An isoleucine on a strand of the target, adenine phosphoribosyltransferase from aphids, sat at the centre of this site. A 66-residue minibinder gripped its side chain with a helix and paired a short strand with its backbone. All structures and binding effects here were model predictions, so experiments might tell a different story.

The target sequence: MASTIPLEDNINMLQQYVEYFPDFPKPGILYKDVLSLLSHIDGIKLLEKILKQISDQLRGKVDCIAMLETRGFIFAPILALQLNVPCIPVSKKGNLPGPVIEMSYILEYGEGILTVQLNSITKGQKIFIVDDFLATGGTLEAASKLIEKAGGEIIQGLVLMEKLELEGRKRLNFPMISLMSE

The starting binder: DDDAAYANLSHEQIRKILRAAKRELLREFRAGLITRSELIDLFAAHIAFLQRQNGVIIDMEFTEEY

This is the structural model for those sequences.
Amino acid sequence: MASTIPLEDNINMLQQYVEYFPDFPKPGILYKDVLSLLSHIDGIKLLEKILKQISDQLRGKVDCIAMLETRGFIFAPILALQLNVPCIPVSKKGNLPGPVIEMSYILEYGEGILTVQLNSITKGQKIFIVDDFLATGGTLEAASKLIEKAGGEIIQGLVLMEKLELEGRKRLNFPMISLMSE
Amino acid sequence: DDDAAYANLSHEQIRKILRAAKRELLREFRAGLITRSELIDLFAAHIAFLQRQNGVIIDMEFTEEY
């Protein structure tokens, strides 16, 4: 007997592994810890299955995965293996060795600077971008501009969780897959 | 050109403008003049405008407060 559980049903099952922590990191915040799924072998296996279903839809369309520091690093290699493509880090300035390409963005206090290693992206390469969370979309927008500056073409991205109220999708000029939303 | 007044701003000038916009939008929300969704959309519009006028990327969150 061969059966495939629909992607949507697998995604719905993933939500049982999200743990909630009140008053973290500050009083009055209800922290949704999507990474808690990693502490359960069945959660990891379910995530792997979901990513496999997504990779089957992406096959032939992606040359490289850009993974955002730090929590994007956890999921991207699984997808990279399933797609048979490399993944490369997008990290804060100072966290990558060798020469980098930079993209700065304005924060309420100070600046953020994202970097990617020089020559890690080939001009015209089709890039899939991965992170854990889409909130305002500012960091993903900055990462997208960095990748474009490096010569890559972003075709789509994936996050584990999206905060729909903040409408971060509107800042992005490429589609996003969000596994869970709030 | 009215838009030219908002070009070539320093990063601190951009922050000051956005902080003032945030305060005014929150005041309007507390007064019942706009919904929470409108508050978020209007602040995002200020960000988009300043990004276009200055060629910058801005990541400032609007955490709601009441």
């Amino acid at each position: 007997m061969a059966s495939t559980i629909p992607l949507e049903d697998n995604i719905n099952m993933l939500q049982q592994y999200v743990e909630y922590f009140p008053d973290f990191p500050k009083p009055g915040i209800l922290y949704k810890d999507v990474l808690s799924l990693l502490s359960h072998i069945d959660g990891i296996k379910l995530l792997e299955k979901i990513l496999k279903q997504i990779s089957d839809q992406l096959r032939g369309k992606v040359d490289c995965i850009a993974m955002l520091e730090t929590r994007g690093f956890i999921f991207a290699p699984i997808l990279a293996l399933q797609l048979n493509v490399p993944c490369i880090p997008v990290s804060k300035k100072g966290n990558l060795p060798g020469p980098v390409i930079e993209m700065s963005y304005i924060l309420e206090y100070g600046e953020g600077i994202l970097t990617v290693q020089l020559n890690s992206i080939t001009k015209g390469q089709k890039i899939f971008i991965v992170d854990d969370f889409l909130a305002t979309g500012g960091t993903l927008e900055a990462a997208s501009k960095l990748i474009e500056k490096a010569g890559g073409e972003i075709i789509q991205g994936l996050v584990l969780m999206e905060k729909l109220e903040l409408e971060g999708r509107k800042r992005l000029n490429f589609p996003m897959i969000s596994l869970m939303s709030e | 050109d009215d838009d030219a007044a908002y070009a070539n701003l320093s990063h601190e000038q951009i922050r000051k403008i956005l902080r003032a916009a945030k305060r005014e939008l929150l005041r309007e929300f507390r007064a019942g003049l706009i919904t929470r969704s409108e508050l978020i959309d209007l602040f995002a519009a200020h960000i988009a405008f300043l990004q276009r006028q200055n060629g910058v990327i801005i990541d400032m969150e609007f955490t709601e407060e009441y």

That isoleucine was target Ile106, and the site around it was rich in glutamates: Glu108 and Glu111 close by, Glu165 and Glu167 facing the binder's third helix. At each step, a mutation was compared with the best design so far, which I'll call the reference.

## Step 1: p.Asp59Lys

Binder Asp59, on the strand, hydrogen-bonded to target Thr136 and Thr139. Relative to the reference, p.Asp59Lys made an equivalent predicted binder, and it was not kept. Lysine lost the Thr136 bond but retained the Thr139 bond and the backbone pairing with target Ile106, so charge seemed to matter little here.

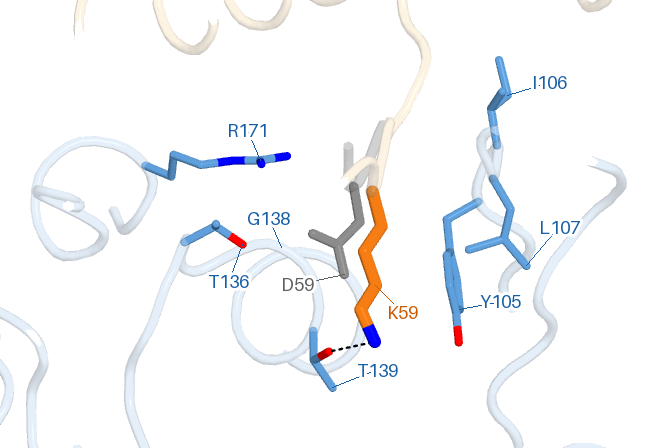
Binder p.Asp59Lys, old side chain gray and new orange, with target residues including Ile106, Thr136 and Thr139 in blue. Throughout, dashed lines are the polar contacts of just the one model drawn; the text goes by what most predictions agree on, which may be fewer bonds.

## Step 2: p.Ile57Arg

On the same strand, binder Ile57 nestled among target Met103, Tyr105, Ala142 and Lys145. With p.Ile57Arg, the design was predicted to bind far worse. No reliable placement on the target emerged; presumably a long, charged side chain suited this largely nonpolar pocket badly.

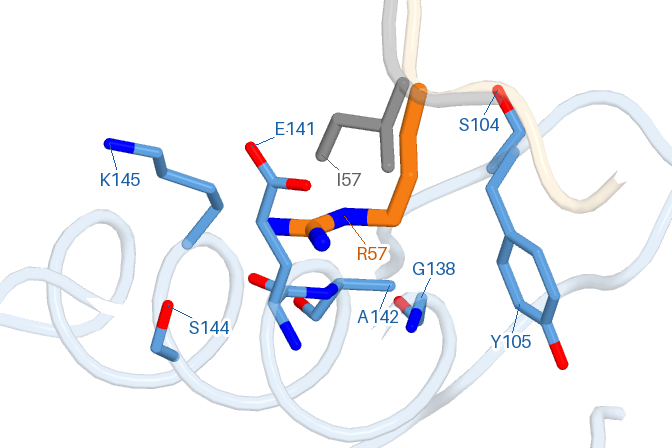
Binder p.Ile57Arg, laid onto the reference pose beside target Tyr105, Ala142 and Lys145.

## Step 3: p.Ile57Pro

Binder Ile57 also paired its backbone with target Ile106. The prediction for p.Ile57Pro: a worse binder. Its position on the target was uncertain, but proline lacks an amide hydrogen and restricts the backbone, which could have disturbed the strand pairing.

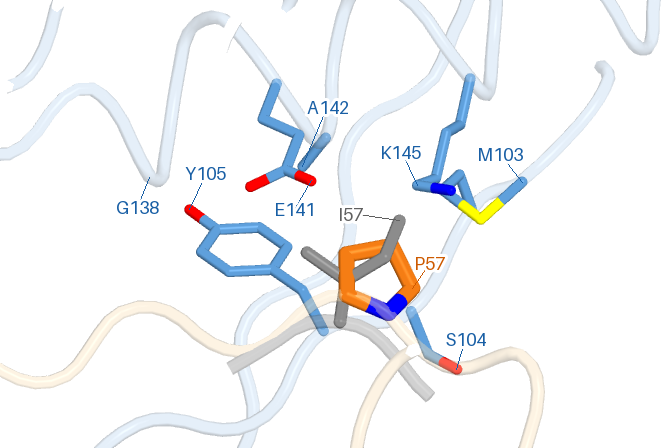
Binder p.Ile57Pro beside target Met103, Tyr105, Ala142 and Lys145.

## Step 4: p.Ile40Met

In the binder's third helix, Ile40 rested against target Glu165 and Leu166. The p.Ile40Met variant showed essentially unchanged predicted binding, so the starting design remained the reference. Methionine touched only Leu166, while binder Arg19 gained a salt bridge to target Glu108. Either hydrophobic side chain apparently sufficed.

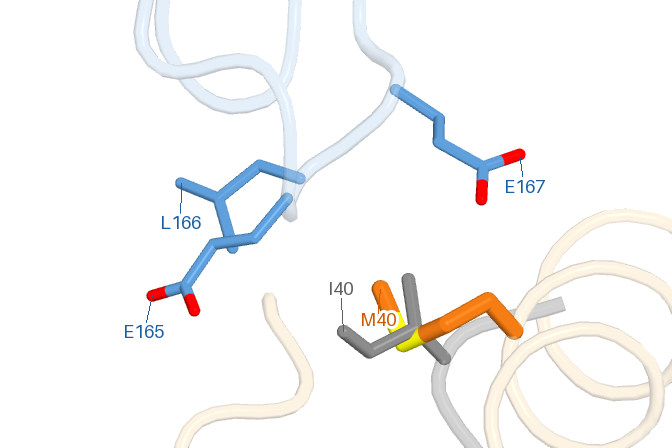
Binder p.Ile40Met with target Glu165, Leu166 and Glu167.

## Step 5: p.Lys22Arg

Lys22, in the binder's second helix, formed a salt bridge with target Glu108. Modelling p.Lys22Arg suggested better binding, and this became the reference. Arginine kept the bridge, binder Arg19 formed its own to Glu108, and binder Phe62 met target Leu166, although binder Ile40 left target Glu165. Arginine's broader charged group may have engaged the glutamate more comfortably.

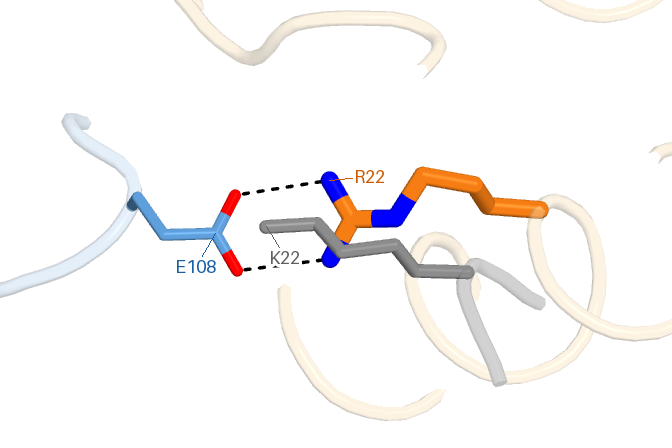
Binder p.Lys22Arg with target Glu108.

## Step 6: p.Met60Arg

Just beyond the binder's strand, Met60 lay against target Glu108. Relative to the reference, p.Met60Arg made a far poorer predicted binder. With no dependable bound arrangement, the contacts offered no explanation. Evidently a nearby glutamate did not guarantee a welcome for arginine.

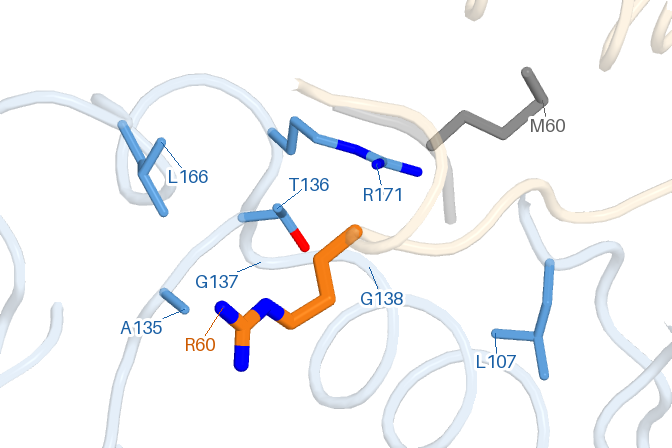
Binder p.Met60Arg, laid onto the reference pose near target Leu107, Thr136, Leu166 and Arg171.

## Step 7: p.Ile58Asp

Back on the strand, binder Ile58 pressed against target Ile106, and its backbone hydrogen-bonded to target Arg171. With p.Ile58Asp, the design was computed to bind far worse. The variant could not be placed with confidence. Aspartate probably sacrificed hydrophobic contact, and it is also a poor strand former.

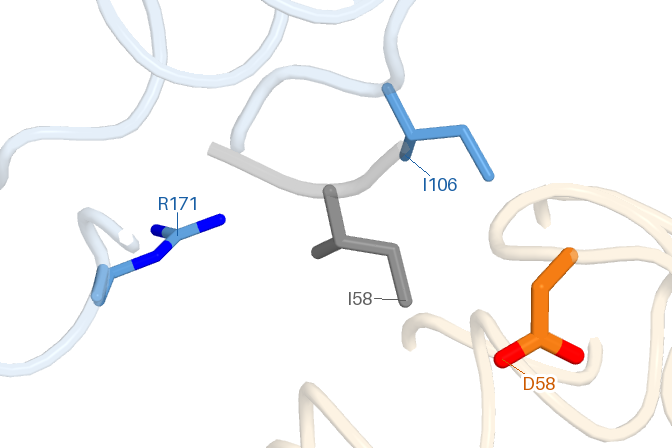
Binder p.Ile58Asp, laid onto the reference pose with target Ile106 and Arg171.

## Step 8: p.Lys16Glu

Lys16, in the binder's second helix, had no lasting contact with the target. The prediction for p.Lys16Glu: a better binder, carried forward alongside Arg22. Glutamate made no lasting contact either, so the interface did not explain the gain. Perhaps it steadied a helix crowded with positive charges.

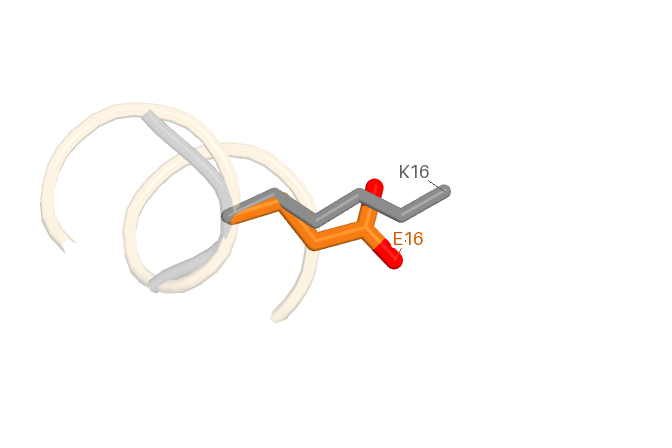
Binder p.Lys16Glu, with no target residue near enough to draw.

## Step 9: p.Gln51Glu

From the third helix, binder Gln51 hydrogen-bonded to target Glu141 and Arg171. The p.Gln51Glu variant showed about the same predicted binding, and glutamine stayed. Glutamate formed a salt bridge with Arg171 but brought negative charge close to Glu141, so attraction and repulsion plausibly cancelled.

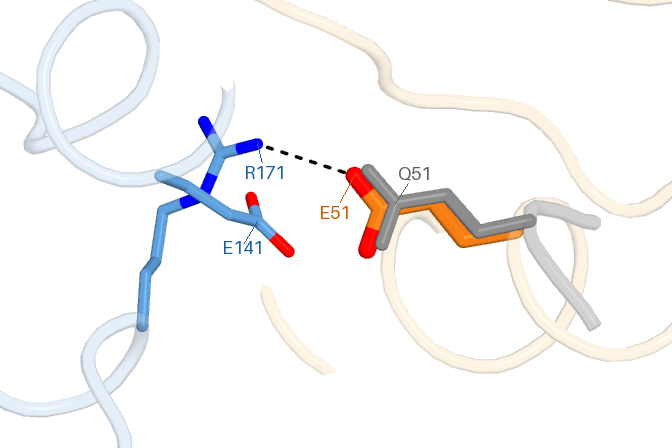
Binder p.Gln51Glu with target Glu141 and Arg171.

## Step 10: p.Ser37Arg

Earlier in that helix, binder Ser37 only grazed target Glu167. Modelling p.Ser37Arg suggested far better binding, and the mutation joined the reference. Arginine formed a salt bridge with Glu167 and hydrogen-bonded to the backbone of target Glu165. Neighbouring contacts shifted, and binder Asp41 lost its bridge to target Lys170, but reaching this acidic patch with a positive charge seemed to outweigh that.

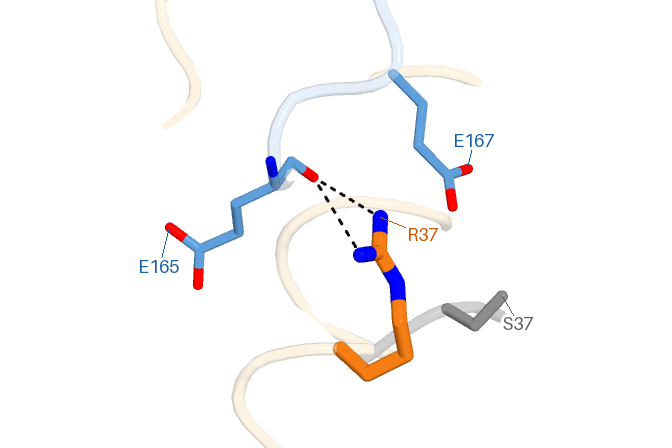
Binder p.Ser37Arg with target Glu165 and Glu167.

## Step 11: p.Arg36Tyr

Next door, binder Arg36 leaned on target Glu165 and formed a salt bridge with it. Relative to the reference, p.Arg36Tyr made a far poorer predicted binder. Tyrosine still touched Glu165 and even hydrogen-bonded to it, which suggested that the missing ingredient was the positive charge.

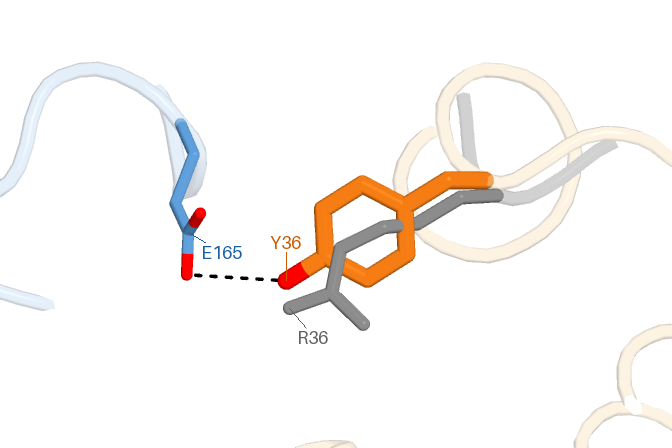
Binder p.Arg36Tyr with target Glu165.

## Step 12: p.Ile57Asn

By now, binder Ile57 touched target Glu141 as well as Met103, Tyr105, Ala142 and Lys145. With p.Ile57Asn, the design was predicted to bind far worse. Asparagine preserved the strand pairing and the Tyr105 contact, and it hydrogen-bonded to target Lys145 and the Ser104 backbone, but the remaining packing disappeared. Polar bonds apparently could not replace a hydrophobic fit.

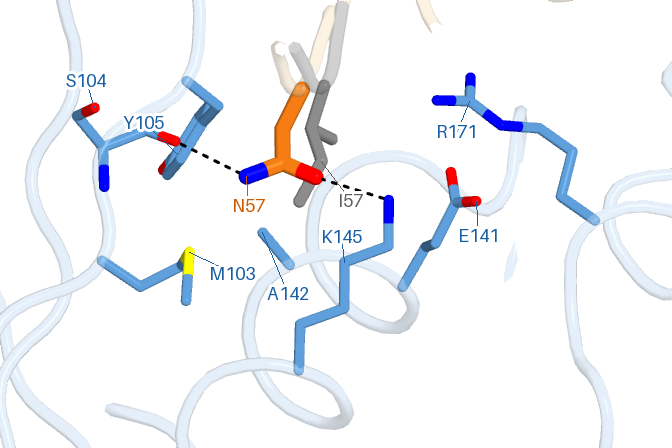
Binder p.Ile57Asn with target Met103, Ser104, Tyr105 and Lys145.

## Step 13: p.Arg37Ala

Binder Arg37 held target Glu167 and the backbone of Glu165. The prediction for p.Arg37Ala: a far worse binder. Alanine made no persistent target contact, and binder Ile40 slipped off Glu165. Since alanine suits helices well, the lost interactions were a likelier cause than a weakened helix.

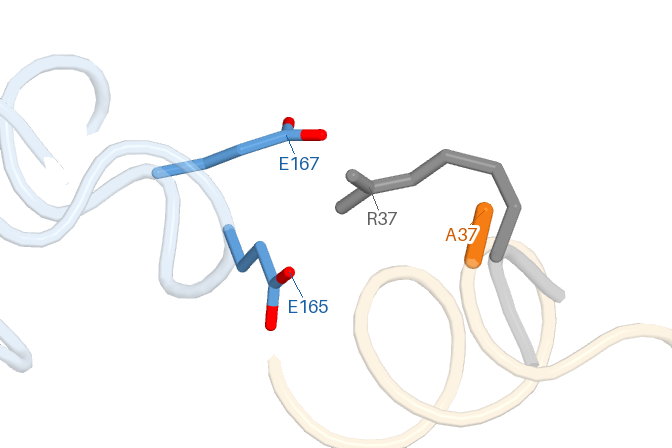
Binder p.Arg37Ala with target Glu165 and Glu167.

## Step 14: p.Ile58Met

Binder Ile58, you'll recall, touched target Ile106 and bonded through its backbone to target Arg171. The p.Ile58Met variant showed far poorer predicted binding. Those contacts survived, but others went: binder Ile14 lost target Ile106, binder Ile57 lost target Met103, and binder Gln51 lost its bond to target Glu141. Isoleucine's branched shape may have held the surrounding interface in register.

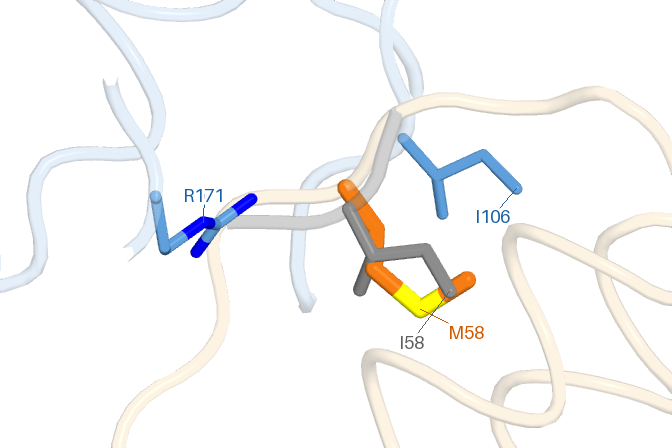
Binder p.Ile58Met with target Ile106 and Arg171.

## Step 15: p.Arg15Tyr

From the second helix, binder Arg15 lay across target Ile106 and Gly110, hydrogen-bonded to the Leu107 and Gly110 backbones, and formed a salt bridge with Glu111. Modelling p.Arg15Tyr suggested far poorer binding. Tyrosine engaged only target Glu108, while binder His11 lost its bond to Glu111 and binder Arg19 lost its bonds to Glu108. A rigid, neutral ring probably could not reproduce arginine's network along this loop.

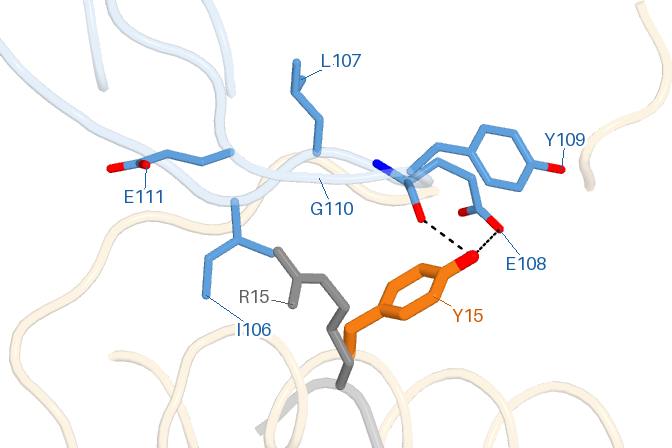
Binder p.Arg15Tyr with target residues Ile106 through Glu111.

## Step 16: p.Arg37Leu

Here leucine replaced binder Arg37, the partner of target Glu165 and Glu167. Relative to the reference, p.Arg37Leu made a poorer predicted binder, so arginine stayed. Leucine merely brushed Glu167, and binder Arg36 no longer packed against Glu165. Bulk alone seemed no substitute for charge and hydrogen bonding.

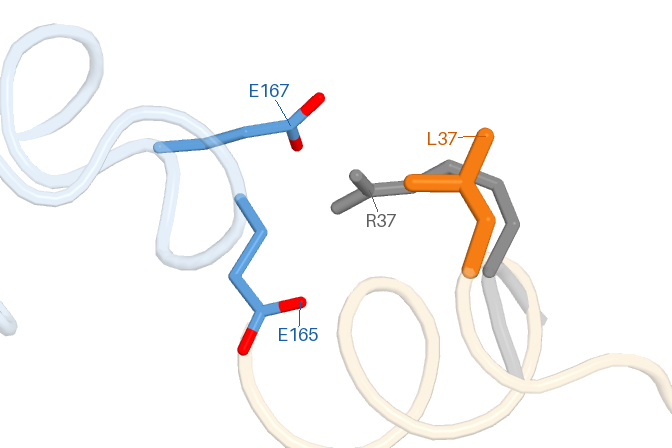
Binder p.Arg37Leu with target Glu165 and Glu167.

## The design and its lessons

The best design overall was the one from step 10, carrying p.Lys16Glu, p.Lys22Arg and p.Ser37Arg. It was predicted to bind far better than the start, with a confidently modelled interface.

Its sequence: DDDAAYANLSHEQIREILRAARRELLREFRAGLITRRELIDLFAAHIAFLQRQNGVIIDMEFTEEY

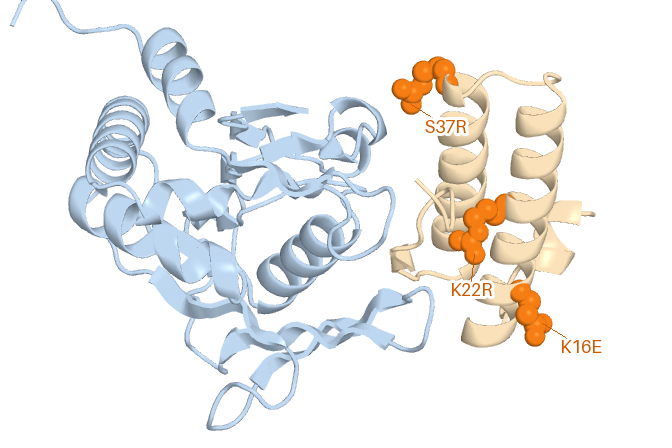
The whole final complex, target pale blue and binder pale orange, with side chains that differ from the start as orange spheres.

So what did this target want? At the centre, the predictions favored a binder strand paired with target Ile106 and bearing branched hydrophobic side chains: binder Ile57 in the pocket of target Met103, Tyr105 and Ala142, and binder Ile58 against Ile106 itself.

Around that core, they favored arginines that could reach the target's glutamates: binder Arg15 for Glu111 and the adjoining loop backbone, binder Arg22 for Glu108, and binder Arg36 and Arg37 for Glu165 and Glu167. Away from the interface, they preferred glutamate to lysine at binder position 16. Binder positions 40, 51 and 59 each tolerated the one alternative tried.

The choices to avoid in the binder, on these predictions, were polar residues or proline at 57, aspartate or even methionine at 58, arginine in place of Met60, and neutral replacements for the arginines at 15, 36 and 37.